Substitutions in a minibinder against a general stress protein domain

The target was the general stress protein FMN-binding split barrel domain-containing protein from Hyphomicrobiales.

Target sequence: MTASDPEKAWKIAENTRACFFSVSGHQMPMSAIVRKDEGAIYFLTDANSEKVGEIQDDHTVQLSFADHSANDYLVVEGQAQVSNDREKIRELWSTFAQAWWDSPEDPNIRLISVSPNSAEFWDGPGSITASAKMLFAAVTGGRPDMGEKKHTGM

Starting minibinder sequence: MSKIEKLIQLLQDYIDGKSDLTDEEVIEIMKELAEIIKEPKFERAVKLAIKYPEDLNEIAEAFVIIYMQYKANNN

Predicted complex (target, then binder):
């Protein structure tokens, strides 16, 4: 049984969760909340973190996942937006988040929403790298044309 | 490998399902790391592990992320 390349990339992200979040040449370890059904990867962060300002200046981010136990590695490139979407923050809340904040109502919490554009991954020892385009759904309440951008053959 | 790095690796092995450690042993490792590093988030994670032992795997993962962030900020 073989999974498609985008499906395999999503699975690596979902199984690993821990990643290095890179923006503007600055990177830090973060925990990804992966929502394949929404075409998005989410993070919770503080409003005053340097990443919030860096994302507002340069929306292009890279997420690097390494699952040493499965020998799976994944690099995702995508576009990030920062918001104060309280409903989504409550939806994504878990015991994990309680290591940083007491409550999803903490006014300092911000949501980072990453819309993946492409991924490169390695699976297994000595595996040949594979590249995949991940399907995107921007987090919008807008029209379908705004949520999907195709560069080739459009 | 330093003592801290060995203890972190034990937590990672537990997270990955490669560990024979009991839940109680995992919590003791977390306590020992919290005593060594003195970062308040580690003590917070230990308290969560004691309060929500059914979520220990998730909390151990949080602990490792806190450690990675601590290392990144001290370079």
């Amino acid at each position: 049984m073989t999974a498609s390349d985008p499906e395999k990339a999503w699975k690596i992200a979902e199984n690993t969760r821990a990643c290095f979040f890179s923006v503007s040449g600055h990177q830090m370890p973060m925990s990804a909340i992966v929502r394949k059904d929404e075409g998005a990867i989410y993070f919770l962060t503080d409003a005053n973190s340097e990443k919030v300002g860096e994302i507002q200046d340069d929306h292009t981010v890279q997420l690097s996942f390494a699952d040493h136990s499965a020998n799976d590695y994944l690099v995702v490139e995508g576009q990030a937006q920062v918001s104060n979407d309280r409903e989504k923050i409550r939806e994504l809340w878990s015991t994990f988040a309680q290591a940083w904040w007491d409550s999803p109502e903490d006014p300092n919490i911000r949501l980072i929403s990453v819309s993946p554009n492409s991924a490169e991954f390695w699976d297994g020892p000595g595996s040949i790298t594979a590249s995949a385009k991940m399907l995107f759904a921007a987090v919008t309440g807008g029209r379908p044309d705004m949520g999907e951008k195709k560069h080739t053959g459009m | 490998m330093s003592k801290i790095e060995k203890l972190i690796q034990l937590l990672q092995d537990y997270i990955d399902g490669k560990s024979d450690l009991t839940d109680e042993e995992v919590i003791e490792i977390m306590k020992e790391l919290a005593e060594i590093i003195k970062e308040p988030k580690f003590e917070r994670a230990v308290k969560l592990a004691i309060k929500y032992p059914e979520d220990l795997n998730e909390i151990a993962e949080a602990f490792v992320i806190i450690y990675m962030q601590y290392k990144a900020n001290n370079n």

All structures and binding outcomes described here were computed, and none was measured.

Relative to the starting design, D16N, K41V and R44Y together made the minibinder a far poorer predicted binder. R44, in its third helix, had formed a salt bridge with target D102 and hydrogen bonds to the backbone of Q98, A99 and W101. Nearby K41 had rested against target W100, and D16 against target S69. The variant could not be placed reliably. Losing the arginine's network was a plausible cause, though not an isolated one.

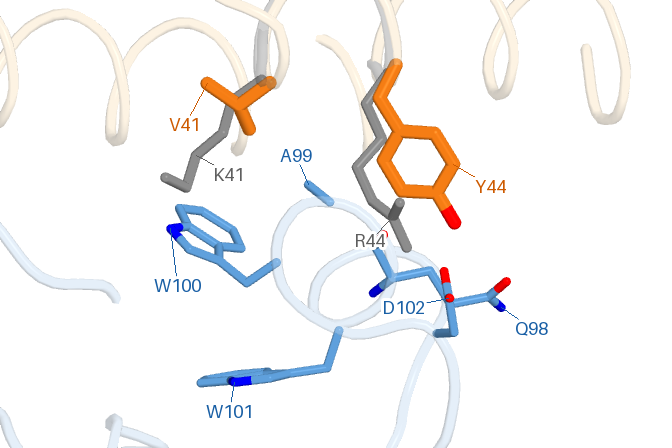
R44Y and K41V, overlaid on the earlier pose beside target Q98 to D102, with old side chains in gray, new ones in orange and target residues in blue. Throughout, dashed lines are the polar contacts of just the one model drawn; the description keeps to bonds found in a majority of the models.

The predicted effect of K41H on affinity was strongly beneficial. Histidine kept the contact with target W100, while binder A72 gained one with target P29 and binder D16 drew away from S69. A compact ring may have suited the tryptophan better than a flexible, charged lysine, although the contacts changed too little to explain so large a gain. This design became the current lead.

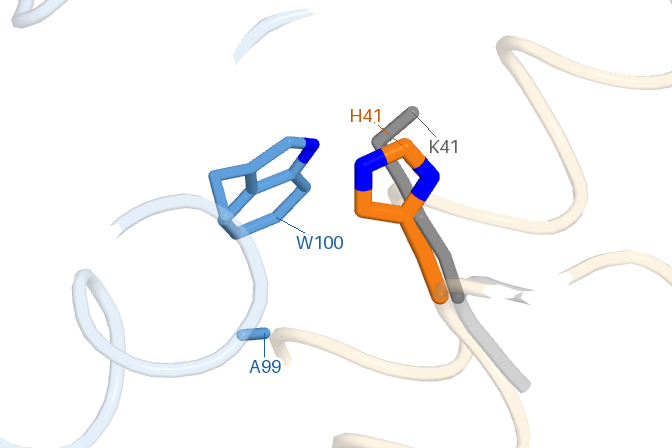
K41H beside target A99 and W100.

With I15V, E61D and I66T, the modelled association with the target deteriorated sharply, and no dependable pose emerged. In the fourth helix, E61 had paired with target R17 and touched F96, while I66 had lain against W100. I15 had made no lasting target contact. A smaller, more polar threonine may have covered the tryptophan poorly, but the substitutions could not be judged separately.

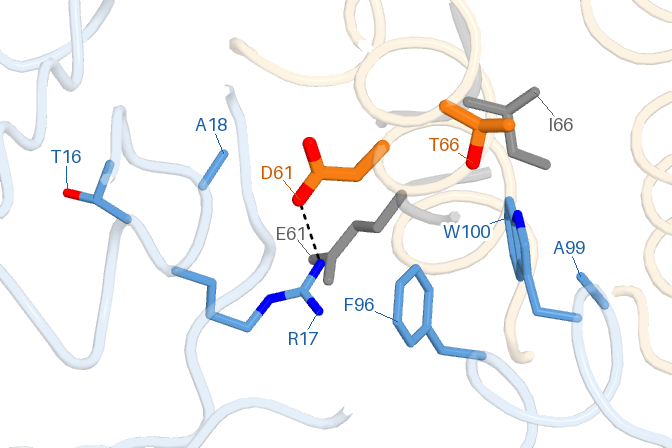
E61D and I66T near target R17, F96 and W100.

With Y52S and I59Q in place, the binder was predicted to underperform the current lead by a wide margin. Both original side chains had rested against target T95. Serine lost that contact, and glutamine replaced it with a backbone hydrogen bond. Binder E58 also lost its bond to S94 and its packing against T95, and L48 parted from A99. The new polar bond apparently did not make up for these losses.

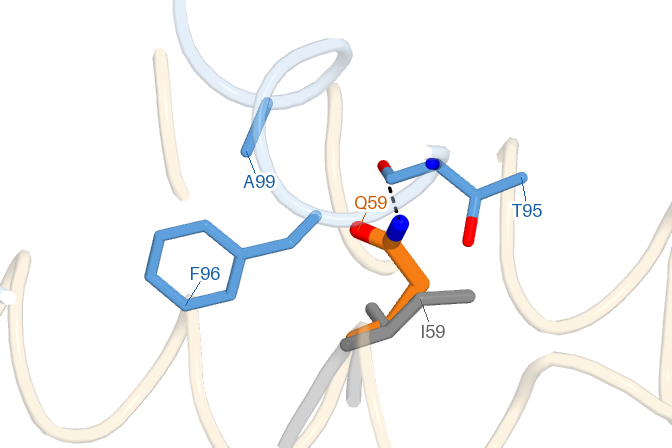
I59Q near target T95, F96 and A99.

Relative to the current lead, D16N, I65N and Q69V gave a much poorer predicted binder. I65 had nestled among target A18, S31, F96 and W100, whereas asparagine only touched F96 and hydrogen-bonded to W100. Valine met W100 but gave up the glutamine's bond to the P29 backbone. Binder A62 and A72 lost their hold on W100 and P29 respectively, and N16 settled against target S69. The fourth helix seemed to have lost useful nonpolar packing.

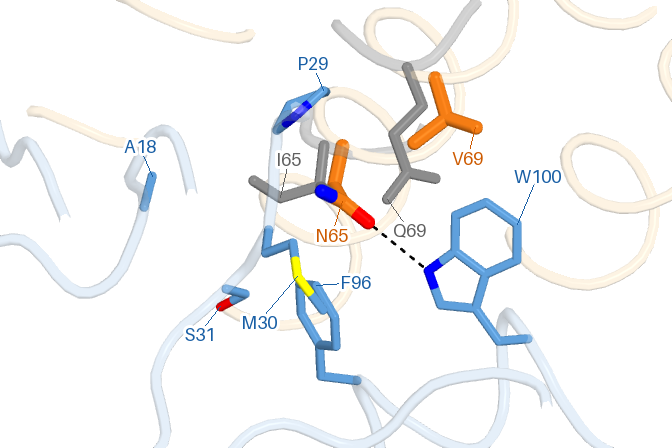
I65N and Q69V among target A18, P29, F96 and W100.

The expected effect of D55Y, I59Y and I65Y on affinity was severely detrimental, and the complex had no convincing arrangement. Loop residue D55 had hydrogen-bonded to target T95, with I59 alongside, and I65 had sat against F96 and W100. The bulky tyrosines may have crowded these close-fitting sites.

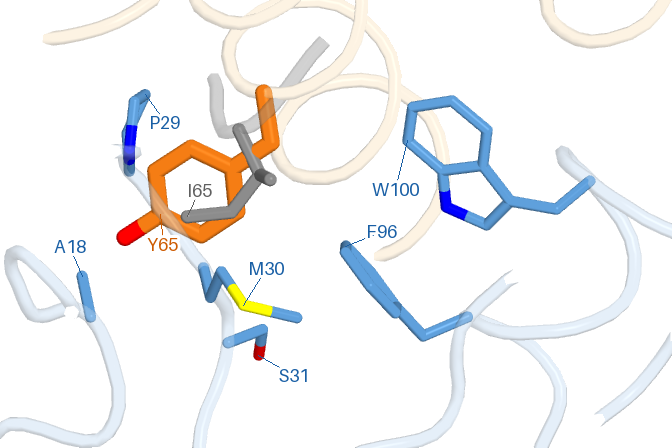
I65Y among target A18, S31, F96 and W100.

With E61D alone, the predicted association seemed to hold. The shorter aspartate preserved both the salt bridge to target R17 and the contact with F96. This suggested that the earlier setback with I15V and I66T had involved at least one of those substitutions. The current lead was retained.

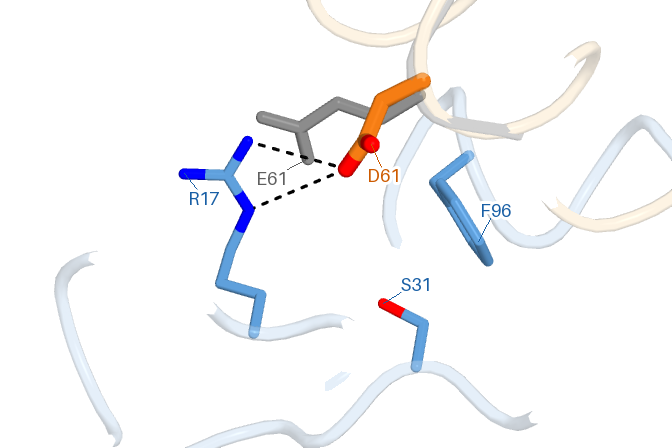
E61D beside target R17, S31 and F96.

With I65K in place, the binder was predicted to fall far short of the current lead, and its position on the target became uncertain. Lysine brought a charge to the largely nonpolar site formed by target A18, F96 and W100. Burying that charge without a partner was probably costly.

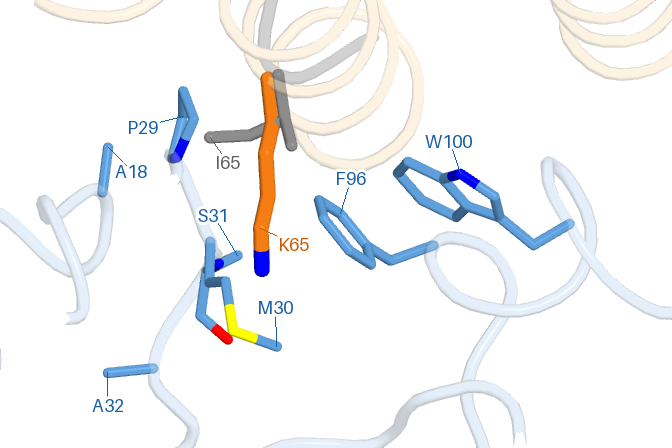
I65K, overlaid on the earlier pose among target A18, S31, F96 and W100.

Compared with the current lead, K18Q and L48H produced a far weaker predicted binder, with no trustworthy pose. Binder K18, in a loop, had only grazed target S69, whereas L48 had leaned from the third helix onto Q98 and A99. Replacing that leucine with a polar ring was the likelier cause, though this remained an inference.

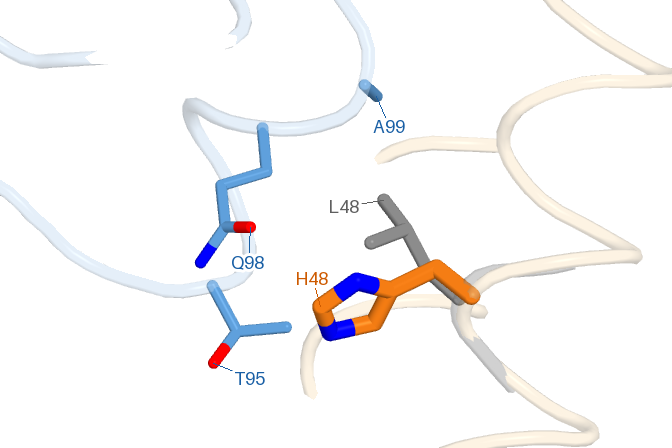
L48H, overlaid on the earlier pose near target T95, Q98 and A99.

For L48F alone, the computed effect on affinity was strongly detrimental, and the binder again found no clear placement. Phenylalanine kept the position hydrophobic, so hydrophobicity was not enough. The space beside target Q98 and A99 seemed to suit leucine's shape better than a rigid ring.

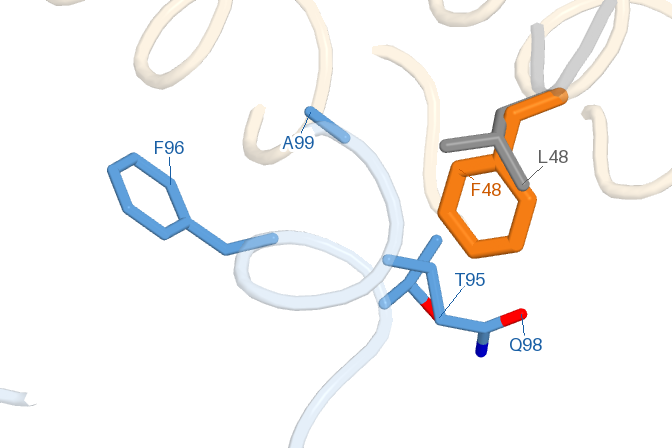
L48F, overlaid on the earlier pose near target T95, Q98 and A99.

With R44Y, Y52T and A62W, the predicted association deteriorated greatly, leaving the pose unresolved. The design removed the arginine that paired with target D102 and the tyrosine that touched T95. It also put the largest side chain where a small alanine had fitted against F96 and W100. Any of these could have disrupted the interface.

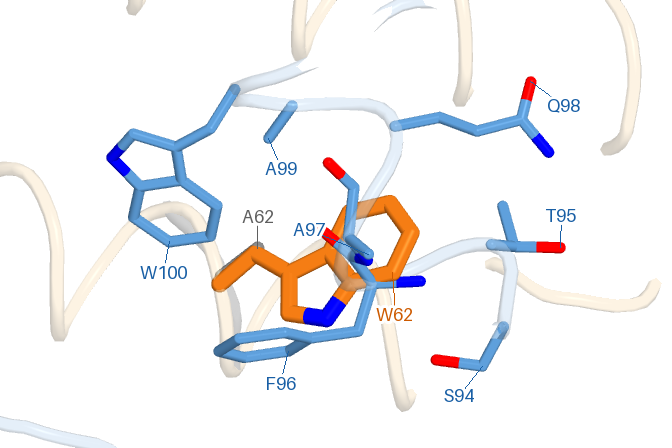
A62W, overlaid on the earlier pose beside target F96, A99 and W100.

With K18L and A62V in place, the binder was expected to underperform the current lead. L18 made no lasting target contact, and V62 still touched target F96 and W100. However, binder D55 shifted from T95 to F96, losing its hydrogen bond, I59 also met F96, and E58 lost its bond to S94. Even valine's modest extra bulk may have displaced the neighbouring polar contacts.

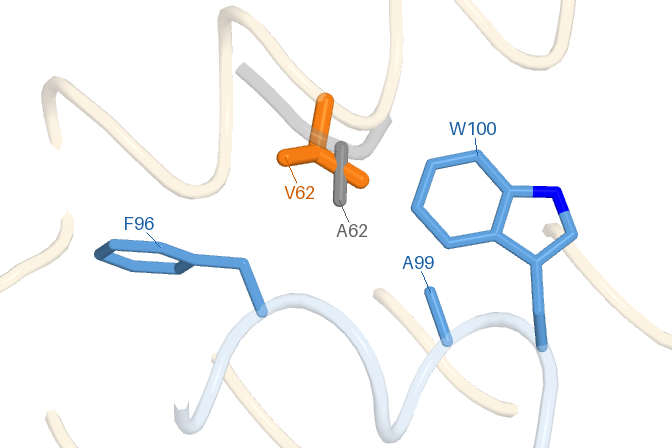
A62V beside target F96, A99 and W100.

Relative to the current lead, H41D and E58A made a much poorer predicted binder that could not be positioned with confidence. Aspartate replaced the ring beside target W100 with a negative charge. Alanine could not reproduce the hydrogen bonds from E58 to target S94 and the backbone of T95 and F96. Either loss might have been responsible.

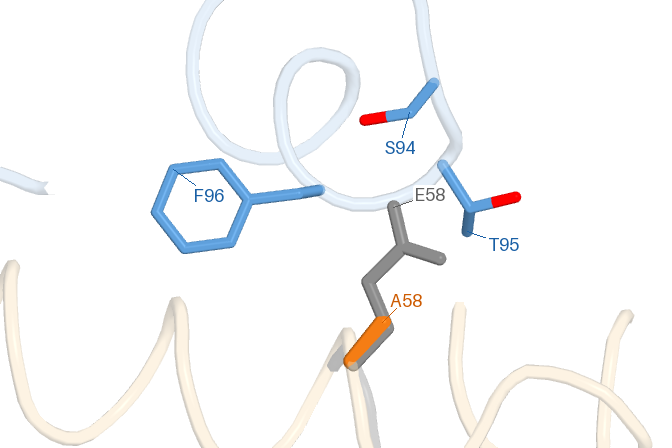
E58A, overlaid on the earlier pose beside target S94, T95 and F96.

The modelled effect of R44L, D55N and Q69L on affinity was highly detrimental, and no reliable complex formed. The leucines could supply neither the arginine's bonds to target Q98, A99 and D102 nor the glutamine's bond to the P29 backbone. Asparagine removed the charge beside T95. Together, these changes probably weakened polar anchors across the interface.

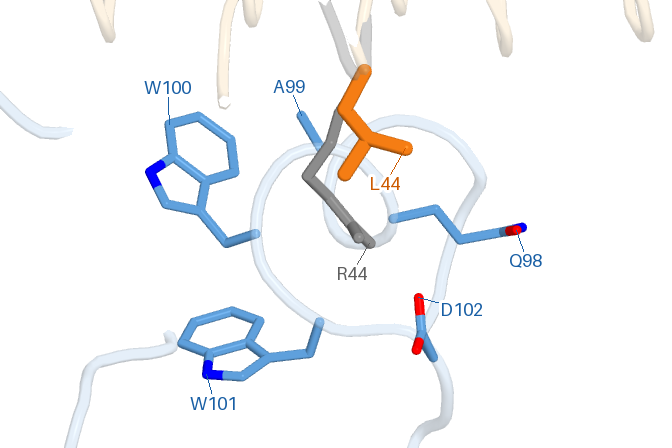
R44L, overlaid on the earlier pose near target Q98, A99 and D102.

With L48T, I65L and Q69F, the computed association deteriorated severely, and the binding arrangement was uncertain. Threonine shortened the side chain facing target Q98 and A99, leucine altered the branching against F96 and W100, and phenylalanine could not hydrogen-bond to P29. The result did not show whether the conservative I65L would have been tolerated alone.

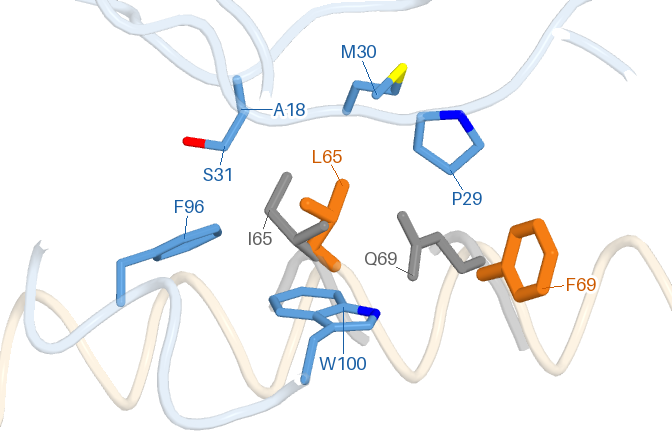
I65L and Q69F near target P29, F96 and W100.

With I59L and A72Q in place, the binder was predicted to outbind the current lead. Leucine maintained the nonpolar contact with target T95. Glutamine, late in the fourth helix, exchanged alanine's contact with P29 for a hydrogen bond to the backbone of strand residue Q27. Binder E61 gained a bond to S31, while L48 lost touch with A99. The longer polar reach at position 72 may have helped, although it was not tested alone. Both substitutions were carried forward.

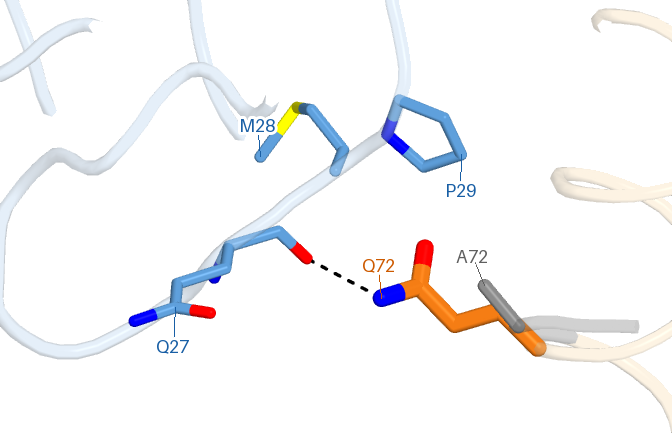
A72Q beside target Q27, M28 and P29.

Relative to this new lead, I66H gave a poorer predicted binder. Histidine still touched target W100, but binder H41 lost its own contact there, R44 lost its bond to A99, and I65 parted from target A18. New contacts from binder L48 to A99 and N57 to R17 apparently did not compensate. This side of the tryptophan seemed to prefer an aliphatic neighbour.

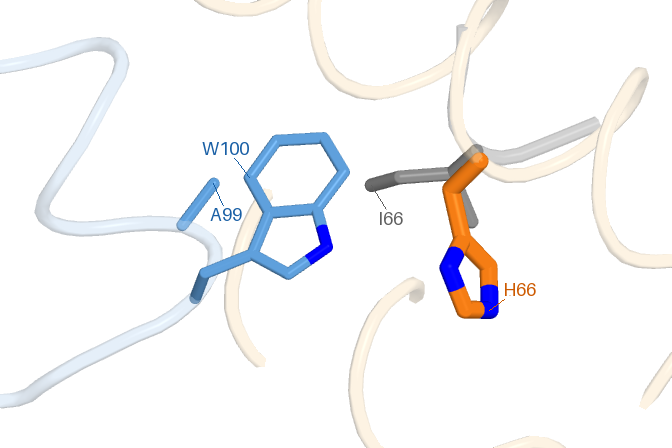
I66H beside target A99 and W100.

The predicted effect of S2T, E61D and I65M on affinity was beneficial. Methionine kept isoleucine's contacts with target A18, F96 and W100 and extended to P29, M30 and S31. Binder Q69 gained a hydrogen bond to W100, and Q72 came against M28. D61 retained F96 but lost the bonds to R17 and S31, while position 2 made no steady contact before or after. Since E61D had been neutral in an earlier lead, the flexible, nonpolar methionine was the likeliest contributor. All three substitutions entered the current lead.

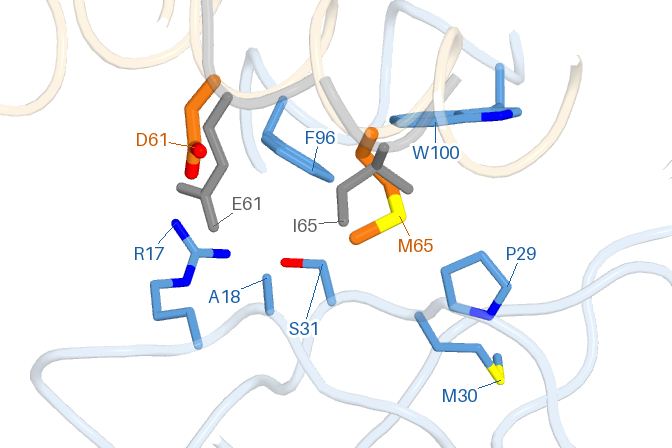
I65M and E61D near target R17, P29, S31, F96 and W100.

With L48Y and D61K, the predicted association deteriorated markedly, and no credible pose remained. Tyrosine put a ring beside target Q98, as phenylalanine had done. Lysine replaced the acidic residue against F96 with a positive charge that might have been repelled by nearby R17. Neither substitution was kept.

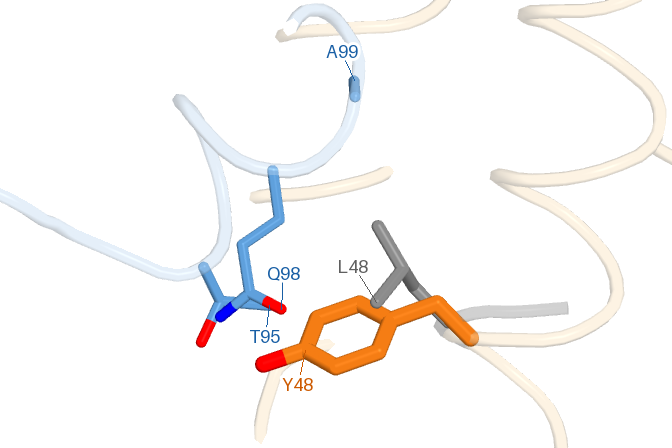
L48Y, overlaid on the earlier pose near target T95, Q98 and A99.

The best design overall therefore carried S2T, K41H, I59L, E61D, I65M and A72Q. It was predicted to bind far better than the starting design, with a confidently modelled interface.

Final minibinder sequence: MTKIEKLIQLLQDYIDGKSDLTDEEVIEIMKELAEIIKEPHFERAVKLAIKYPEDLNELADAFVMIYMQYKQNNN

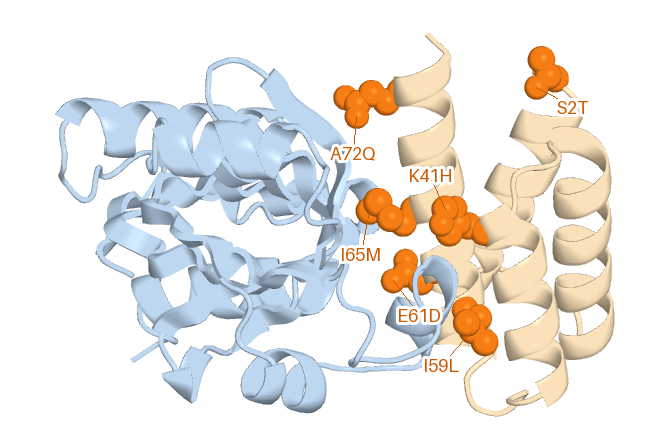
The final complex, with the target in pale blue, the binder in pale orange and the side chains that differ from the start as orange spheres.

The predictions favored a close, mostly nonpolar fit around target F96 and W100. On the binder, this meant a small alanine at 62, a flexible methionine at 65, an aliphatic residue at 66 and histidine at 41. Leucine suited position 48 against target Q98 and position 59 against T95, while M68 covered target F20 and P29.

They also favored keeping polar anchors around this core, although these were changed only in combination. Binder R44 engaged target D102 and the nearby backbone, D55 and E58 held the stretch from S94 to F96, and Q69 and Q72 bonded to the strand backbone at P29 and Q27. Either acidic residue served at 61. The predictions argued most clearly against a charge at 65, an aromatic ring at 48 and histidine at 66, and more tentatively against added bulk at 62 or removal of the polar anchors.